# Side-chain chemistry of a minibinder against YjcF

The site considered here, on the putative N-acetyltransferase YjcF from Lentilactobacillus, poses a problem of mixed chemistry. Small alanines lie among larger aliphatic and aromatic side chains on a mostly helical surface, with lysines and an arginine nearby. A binder must cover this uneven nonpolar face while accommodating the charges around it.

Target sequence: MKLIVESSKPARAAAAYIRMSVFVLERGIAFTDEFDDKDSDSMVYAVLFDGKLPAATCRFETYDKHTLKIGRVATLKESRGHGYGRKVVSALEEKAKKMGFTHSLIHSEMDAINFYKRLGYEITSDVFYEDGVPCVVVEKDL

Starting design, a 79-residue minibinder: SEFKKLIKELKKKIKKVGSKENKEAKKFFENFLDELEEEDDDDDDDEIAVVAQMLEEKMLAFLRKNKEKRKKKKKKKKK

Here is the predicted structure of the unmutated complex.
């Protein structure tokens, strides 16, 4: 098992593969809504490889100078149930802490709230809709 | 390198898919493949070649699926 937190070509390609599989093909999110202008050659992704398979990813977004926003959290369907989503989220948190970030924020879908609560996040908003999916903001101190 | 050869073959496959209904997605994917093809001494890696092949398969499936959906919409509107 290999976990990277980088803007390298392998990280960008692996993140694209996972997000294409999960968000575009499995969930039917429009291609042009899923891949946006934040997906640049300087964007940082956490990617977990299970052998040669890129299995889970998330994207390092900046909410403000001291607040990480974790976006595009995805685990391949066949790779779920192994704690890979937790591992990529924790890897971004550790990267952000080393960079001086003190806070983390996620737009969580309703069915993922317990996953983030087990990682120490708390709900801080009312329900809102994003791409037709009900979400809440979850936050934690790093 | 084998990685650059793979990228060139992927670009050829994308060009063969029907163009008008998928223009934005094709352009995005072609640009992404161009970024992966650029030489970088630190990126000559068998892992990126495997992932690029996996991504090609997913993208072609998306382009075919989207083309089929648009054909169905055109038939429905012509009634």

All structures and effects described here are predicted, and no binding measurements contribute to them.

The starting design meets the target through its helices 2 and 3. Every mutation is in the binder, and each variant is compared with the baseline, the best design up to that point.

## The aromatic patch and the flanks of helix 3

The predicted verdict on Phe28→Asn + Glu37→Arg is reduced binding. In the baseline, binder Phe28 rests against target Phe31 and Phe35, while binder Glu37 only grazes target Lys9. The variant has no reliable modelled placement. Asparagine gives up an aromatic surface, and arginine puts positive charge near a lysine, so either could be responsible. The starting design remains the baseline.

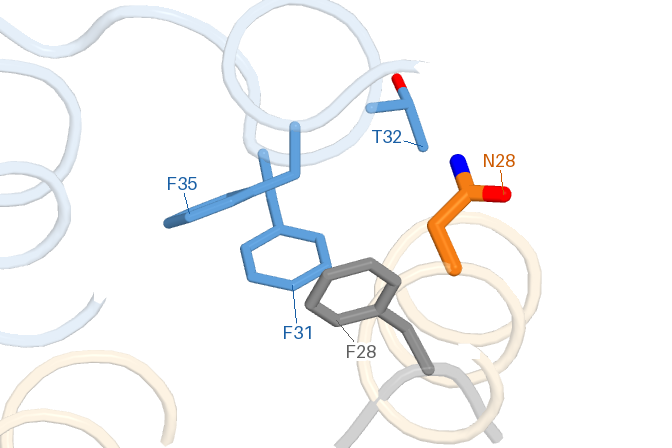
Binder Phe28→Asn beside target Phe31, Thr32 and Phe35, with the old side chain gray, the new one orange and target residues blue, as in all close-ups. Throughout, dashed lines are the polar contacts of just the one model drawn; the discussion ignores those that don't recur across predictions.

The Ile48→Leu + Phe62→Ile variant looks like an improvement in predicted binding. Binder Leu48 keeps target Pro10 but, in this model, not Lys9. Binder Ile62 retains target Met20, Val24 and Leu25 and lets go of Phe31. Elsewhere, binder Ala61 reaches target Leu25, binder Lys65 hydrogen-bonds to the Leu25 backbone, and the contact with target Ala13 passes from binder Phe32 to Leu55. Helix 3 may be settling closer to the target, though neither mutation can be credited alone. Both are carried forward.

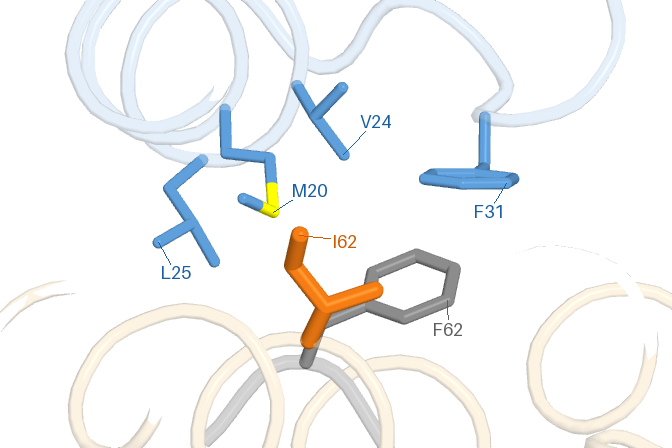
Binder Phe62→Ile with target Met20, Val24, Leu25 and Phe31.

If the binder undergoes Asp46→Thr, its complex with the target is expected to form about as readily. Binder Asp46, on helix 3, has only a glancing contact with target Lys52, and threonine has no persistent partner. The negative charge here apparently contributes little. The baseline keeps aspartate.

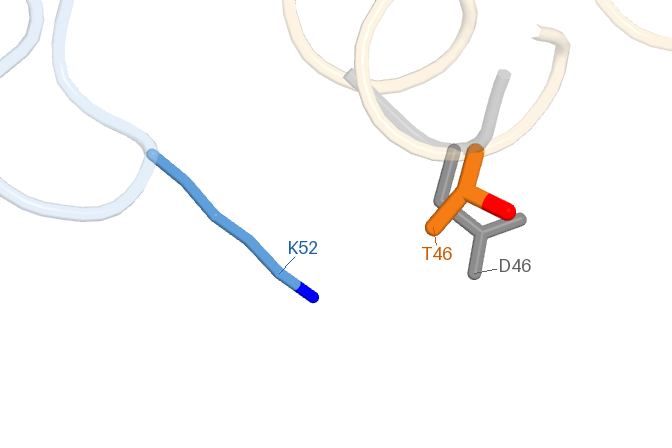
Binder Asp46→Thr near target Lys52.

When Lys58→Glu + Ile62→Val is introduced, predicted binding holds roughly steady. Binder Glu58 lies against the same target residues as lysine does, namely Tyr17, Met20, Ser21 and Leu25, which suggests that packing matters more here than the sign of the charge. The shorter binder Val62 keeps target Val24 and Leu25 but loses Met20. Opposing effects could be cancelling, and neither mutation is retained.

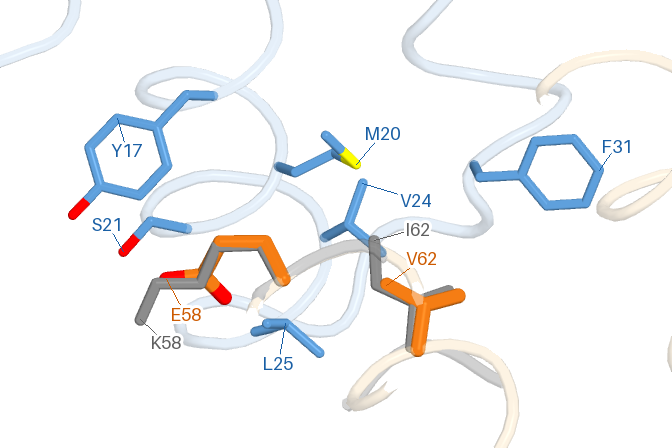
Binder Lys58→Glu + Ile62→Val with target Tyr17, Met20, Ser21, Val24, Leu25 and Phe31.

## The face from target Ala16 to Leu25

Following Phe32→Val + Ala61→Gly, the complex shows severely impaired binding in the prediction. Binder Phe32 covers target Ala16, and binder Ala61 touches target Leu25. The variant cannot be positioned with confidence. Valine may be too short to reach across to a small alanine, while glycine removes a methyl group and tends to destabilize helices. The two effects cannot be separated, and both mutations are discarded.

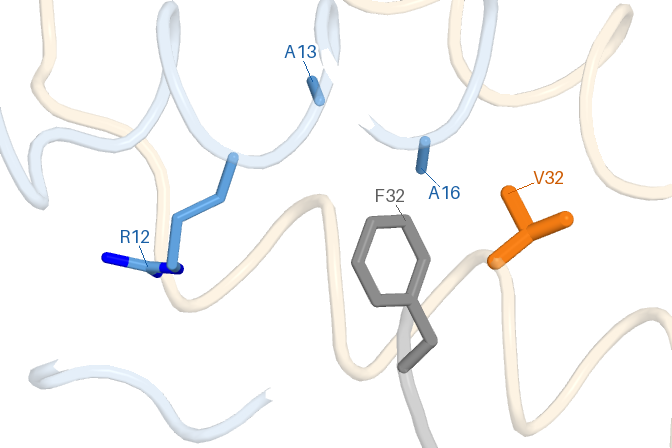
Binder Phe32→Val with target Arg12, Ala13 and Ala16, the variant overlaid on the earlier design's pose.

The computed verdict on Phe29→Ile is greatly reduced binding. Binder Phe29, on helix 2, lies against target Met20, and without it no dependable binding geometry emerges. Since this mutation stands alone, nonpolar character is evidently not sufficient. The ring probably offers the methionine a reach and a flat face that isoleucine lacks, and it may also support the binder's own fold. Phe29 stays.

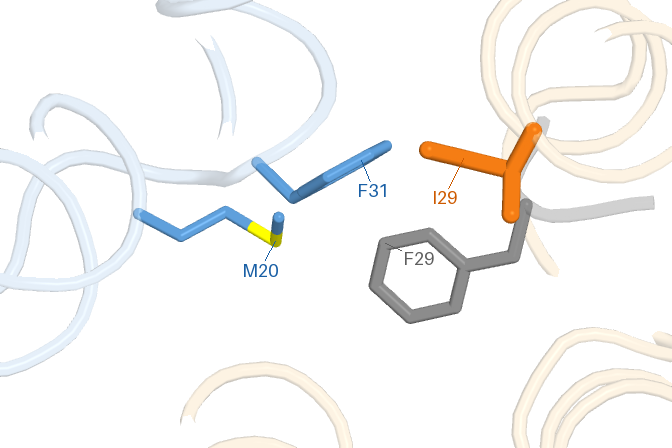
Binder Phe29→Ile with target Met20 and Phe31, the variant superimposed on the earlier design's pose.

The Ile62→Asn variant looks like a large step backward for predicted binding. Binder Ile62 sits among target Met20, Val24 and Leu25, whereas the variant's placement is uncertain. Asparagine is similar in size, but its amide would be stripped of water among side chains that offer it poor hydrogen bonding. This single mutation argues for a nonpolar residue at position 62, and isoleucine is kept.

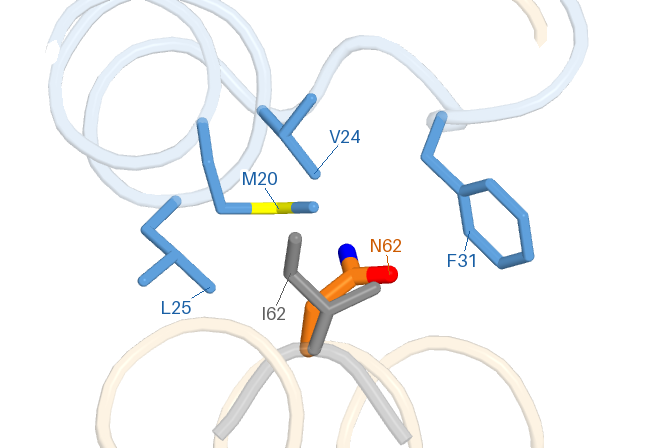
Binder Ile62→Asn with target Met20, Val24, Leu25 and Phe31.

If the binder undergoes Met54→Thr + Ile62→Trp, the complex is predicted to form far less readily. Binder Met54 spans target Tyr17, Leu53 and Pro54, and binder Ile62 occupies the Met20, Val24 and Leu25 cluster of the target. No trustworthy arrangement is found for the variant. Threonine may underfill the first site, and tryptophan may crowd the second, although the starting design does accommodate phenylalanine there. The baseline is unchanged.

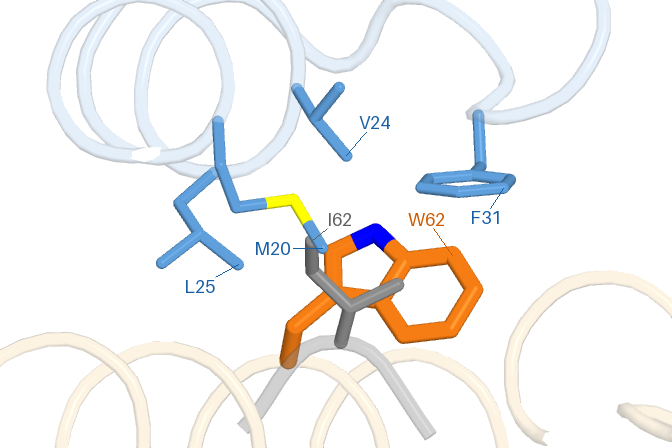
Binder Ile62→Trp with target Met20, Val24, Leu25 and Phe31.

When Phe28→Met + Lys58→Phe is introduced, modelled binding declines sharply. The baseline sets binder Phe28 against target Phe31 and Phe35, and binder Lys58 along target Tyr17, Met20, Ser21 and Leu25. The new contacts cannot be assigned reliably. Methionine forfeits ring-to-ring packing, and a rigid phenyl group may not fit where a flexible lysine does. Either is a plausible cause, and neither is adopted.

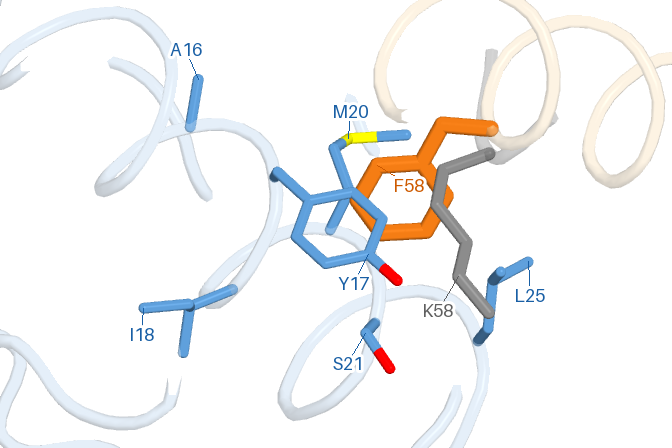
Binder Lys58→Phe with target Ala16, Tyr17, Ile18, Met20, Ser21 and Leu25.

## Target Tyr17 and the neighboring strands

Following Met54→Leu, the complex shows greatly improved binding in the prediction. Binder Leu54 keeps target Tyr17 and Pro54 and no longer touches Leu53, so additional contacts do not explain the gain. Leucine favors helices and has fewer rotatable bonds than methionine, and it may fit against the two rings at a lower cost in flexibility. The effect belongs to this mutation alone, and it joins the baseline.

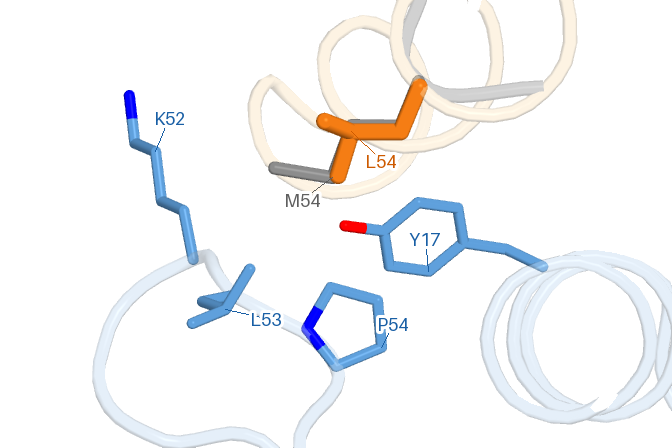
Binder Met54→Leu with target Tyr17, Lys52, Leu53 and Pro54.

The predicted verdict on Glu47→Gln + Leu54→Ser is much weaker binding. Binder Glu47 forms a salt bridge with target Lys2 and touches Lys52, while Gln47 loses both and lies against target Phe49. Binder Ser54 retains target Tyr17 but not Pro54. The hydrogen bond from binder Lys65 to target Leu25 also disappears, although binder Glu35 gains a salt bridge with target Arg12. Given the sensitivity of position 54, the small polar serine is a likely contributor, but it is not tested alone. Both mutations are dropped.

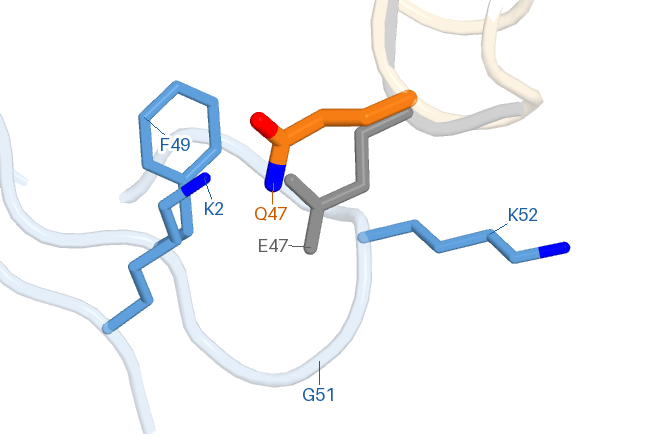
Binder Glu47→Gln with target Lys2, Phe49, Gly51 and Lys52.

## The edge at target Lys9 and Arg12

The Glu24→Ser + Glu35→Tyr variant makes little difference to predicted binding. Binder Ser24 only brushes target Thr32, which glutamate contacts more fully. Binder Tyr35 turns marginal contacts with target Arg12 and Asp41 into packing, and it adds Lys9 through both packing and a backbone hydrogen bond. The contact with target Ala13 shifts from binder Leu55 to Phe32. Either the gains and losses balance, or these polar margins count for little. The baseline stands.

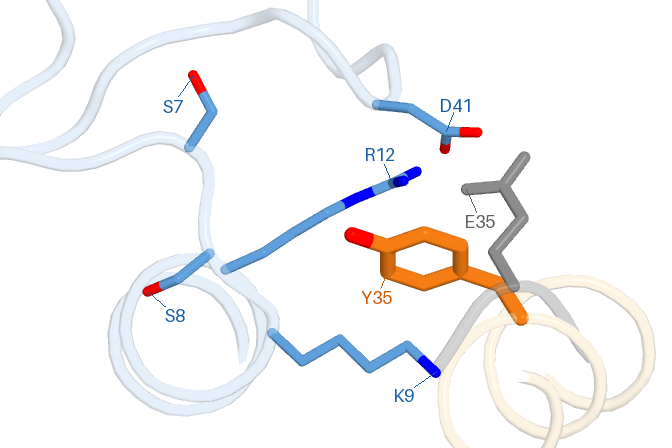
Binder Glu35→Tyr with target Ser7, Ser8, Lys9, Arg12 and Asp41.

If the binder undergoes Leu36→His + Leu48→Val, its complex is expected to form much less readily. Binder Leu36 contacts target Lys9 and Ala13 and makes a backbone hydrogen bond to Lys9. His36 touches target Lys9 and Arg12 but loses Ala13 and that bond. Binder Val48 keeps target Pro10 without Lys9, which leucine reaches in the current baseline. A new salt bridge from binder Glu35 to target Arg12 does not compensate. Together the mutations appear to loosen the nonpolar cover over this end of the target helix, and both leucines are kept.

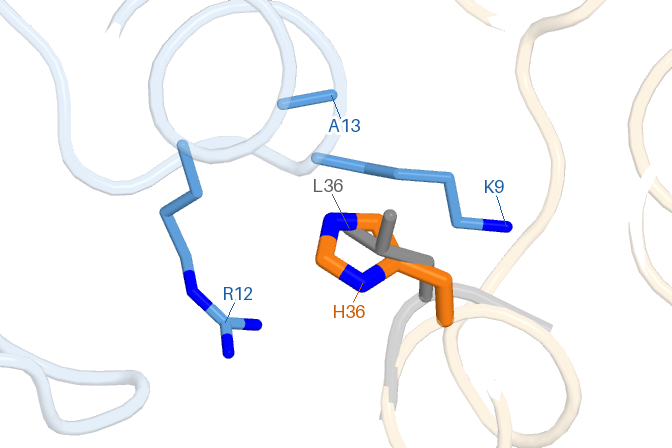
Binder Leu36→His with target Lys9, Arg12 and Ala13.

When Phe32→His + Leu48→Phe is introduced, predicted binding falls steeply. Binder Phe32 lies over target Ala16, and binder Leu48 against target Lys9 and Pro10. The variant yields no convincing docked structure. Histidine preserves a ring but brings polar nitrogens to a methyl surface, and phenylalanine may be too bulky beside the proline. Their shares are unknown, and neither is carried forward.

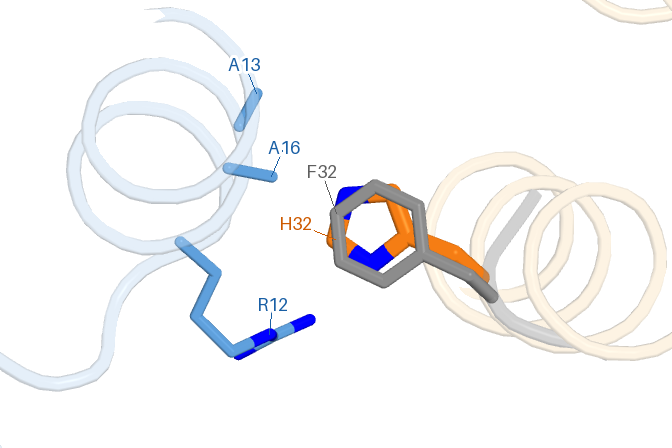
Binder Phe32→His with target Arg12, Ala13 and Ala16.

## Across the site from target Phe35 to Lys2

Following Phe28→Trp + Lys58→Thr, the complex shows improved binding in the prediction. Binder Trp28 keeps target Phe31 and Phe35, and binder Thr58 keeps target Tyr17, Met20 and Leu25, so the identity of the partners does not account for the result. The indole may cover the two phenylalanines more broadly, and threonine may fill its site without confining a long charged chain. The credit remains joint, and both mutations enter the baseline.

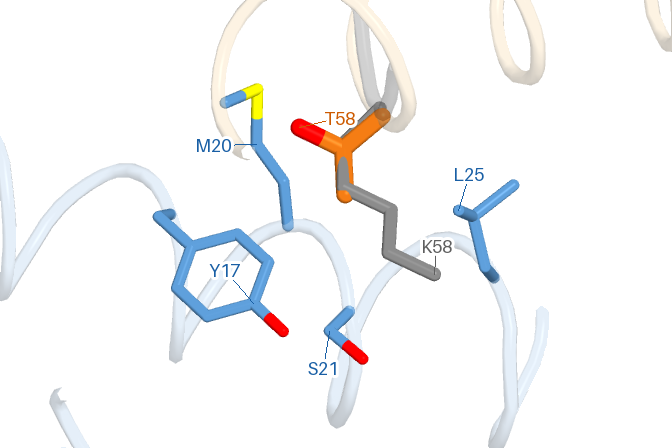
Binder Lys58→Thr with target Tyr17, Met20, Ser21 and Leu25.

The computed verdict on Asp41→Ser + Thr58→Arg is reduced binding. In the binder's loop, position 41 is only at the fringe of target Lys9 with either residue. Binder Arg58 keeps the partners of threonine and adds packing and a hydrogen bond with target Ser21. Meanwhile, binder Glu24 leaves target Thr32, and the salt bridge to target Arg12 moves from binder Glu39 to Glu35. Burying part of a large cation may cost more than the new bond returns, though removing an acid near the basic edge could also matter. The baseline is retained.

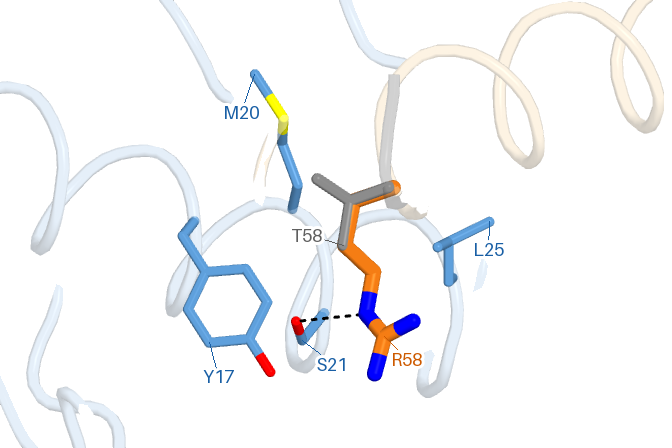
Binder Thr58→Arg with target Tyr17, Met20, Ser21 and Leu25.

The Glu47→Leu + Val51→Gln variant looks about even with the baseline in predicted binding. Binder Leu47 keeps target Phe49 and Lys52 but cannot form the salt bridge with Lys2. Binder Gln51 keeps target Ala13 and exchanges Pro54 for Pro10, hydrogen-bonding to the latter's backbone. Among other shifts, binder Ala25 and Trp28 gain target Phe31 and Asp39, respectively, while binder Glu24 and Leu36 lose target Thr32 and Ala13. The Lys2 bridge thus seems dispensable in this combination, which also points toward serine as the liability in Glu47→Gln + Leu54→Ser. Neither mutation is retained.

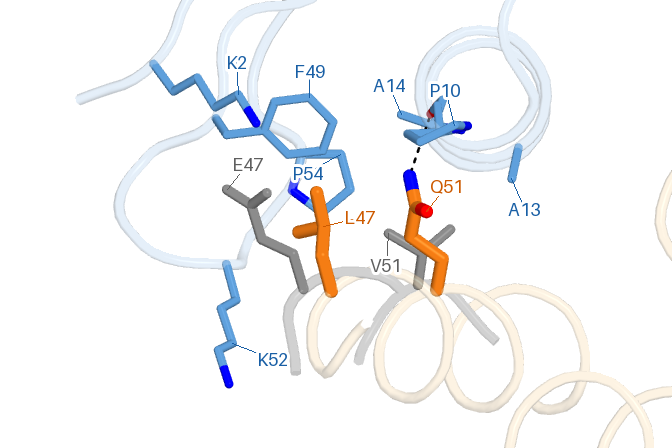
Binder Glu47→Leu + Val51→Gln with target Lys2, Pro10, Ala13, Ala14, Phe49, Lys52 and Pro54.

## The interface as a whole

The best design carries Phe28→Trp + Ile48→Leu + Met54→Leu + Lys58→Thr + Phe62→Ile. Its interface is modelled with confidence, and it is predicted to bind far better than the starting design.

Final sequence: SEFKKLIKELKKKIKKVGSKENKEAKKWFENFLDELEEEDDDDDDDELAVVAQLLEETMLAILRKNKEKRKKKKKKKKK

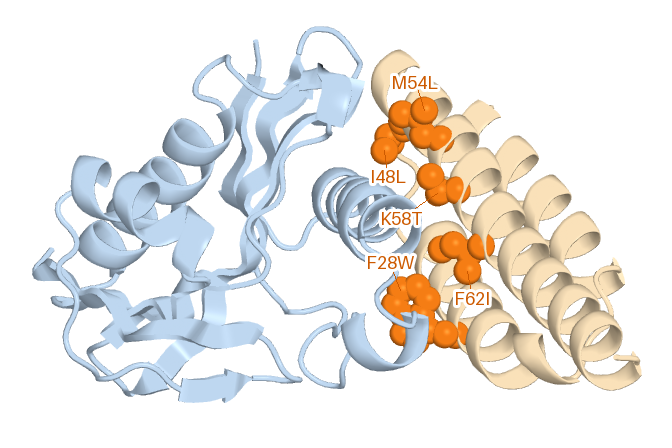
The whole final complex, with the target pale blue, the binder pale orange and side chains that differ from the start shown as orange spheres.

On binder helix 2, the predictions favor aromatic side chains: Trp28 against target Phe31 and Phe35, Phe29 against target Met20 and Phe31, and Phe32 over target Ala13 and Ala16. On helix 3, they favor compact, largely nonpolar ones: Leu54 against target Tyr17 and Pro54, Thr58 beside target Tyr17, Met20 and Leu25, and Ile62 against target Met20, Val24 and Leu25. Binder Leu36 and Leu48 cover the region around target Lys9. The evidence is most direct at positions 29, 54 and 62, while the other preferences rest on paired mutations.

Acidic binder residues complement target Lys2, Arg12 and Lys52, but they appear more exchangeable, and extra polar contacts do not reliably improve predicted binding. The predictions disfavor replacing the ring at binder position 29 with isoleucine and placing a polar amide at 62. More tentatively, they disfavor losing the rings at 28 and 32, small polar residues at 54, arginine at 58, and bulky aromatics at 48, 58 or 62.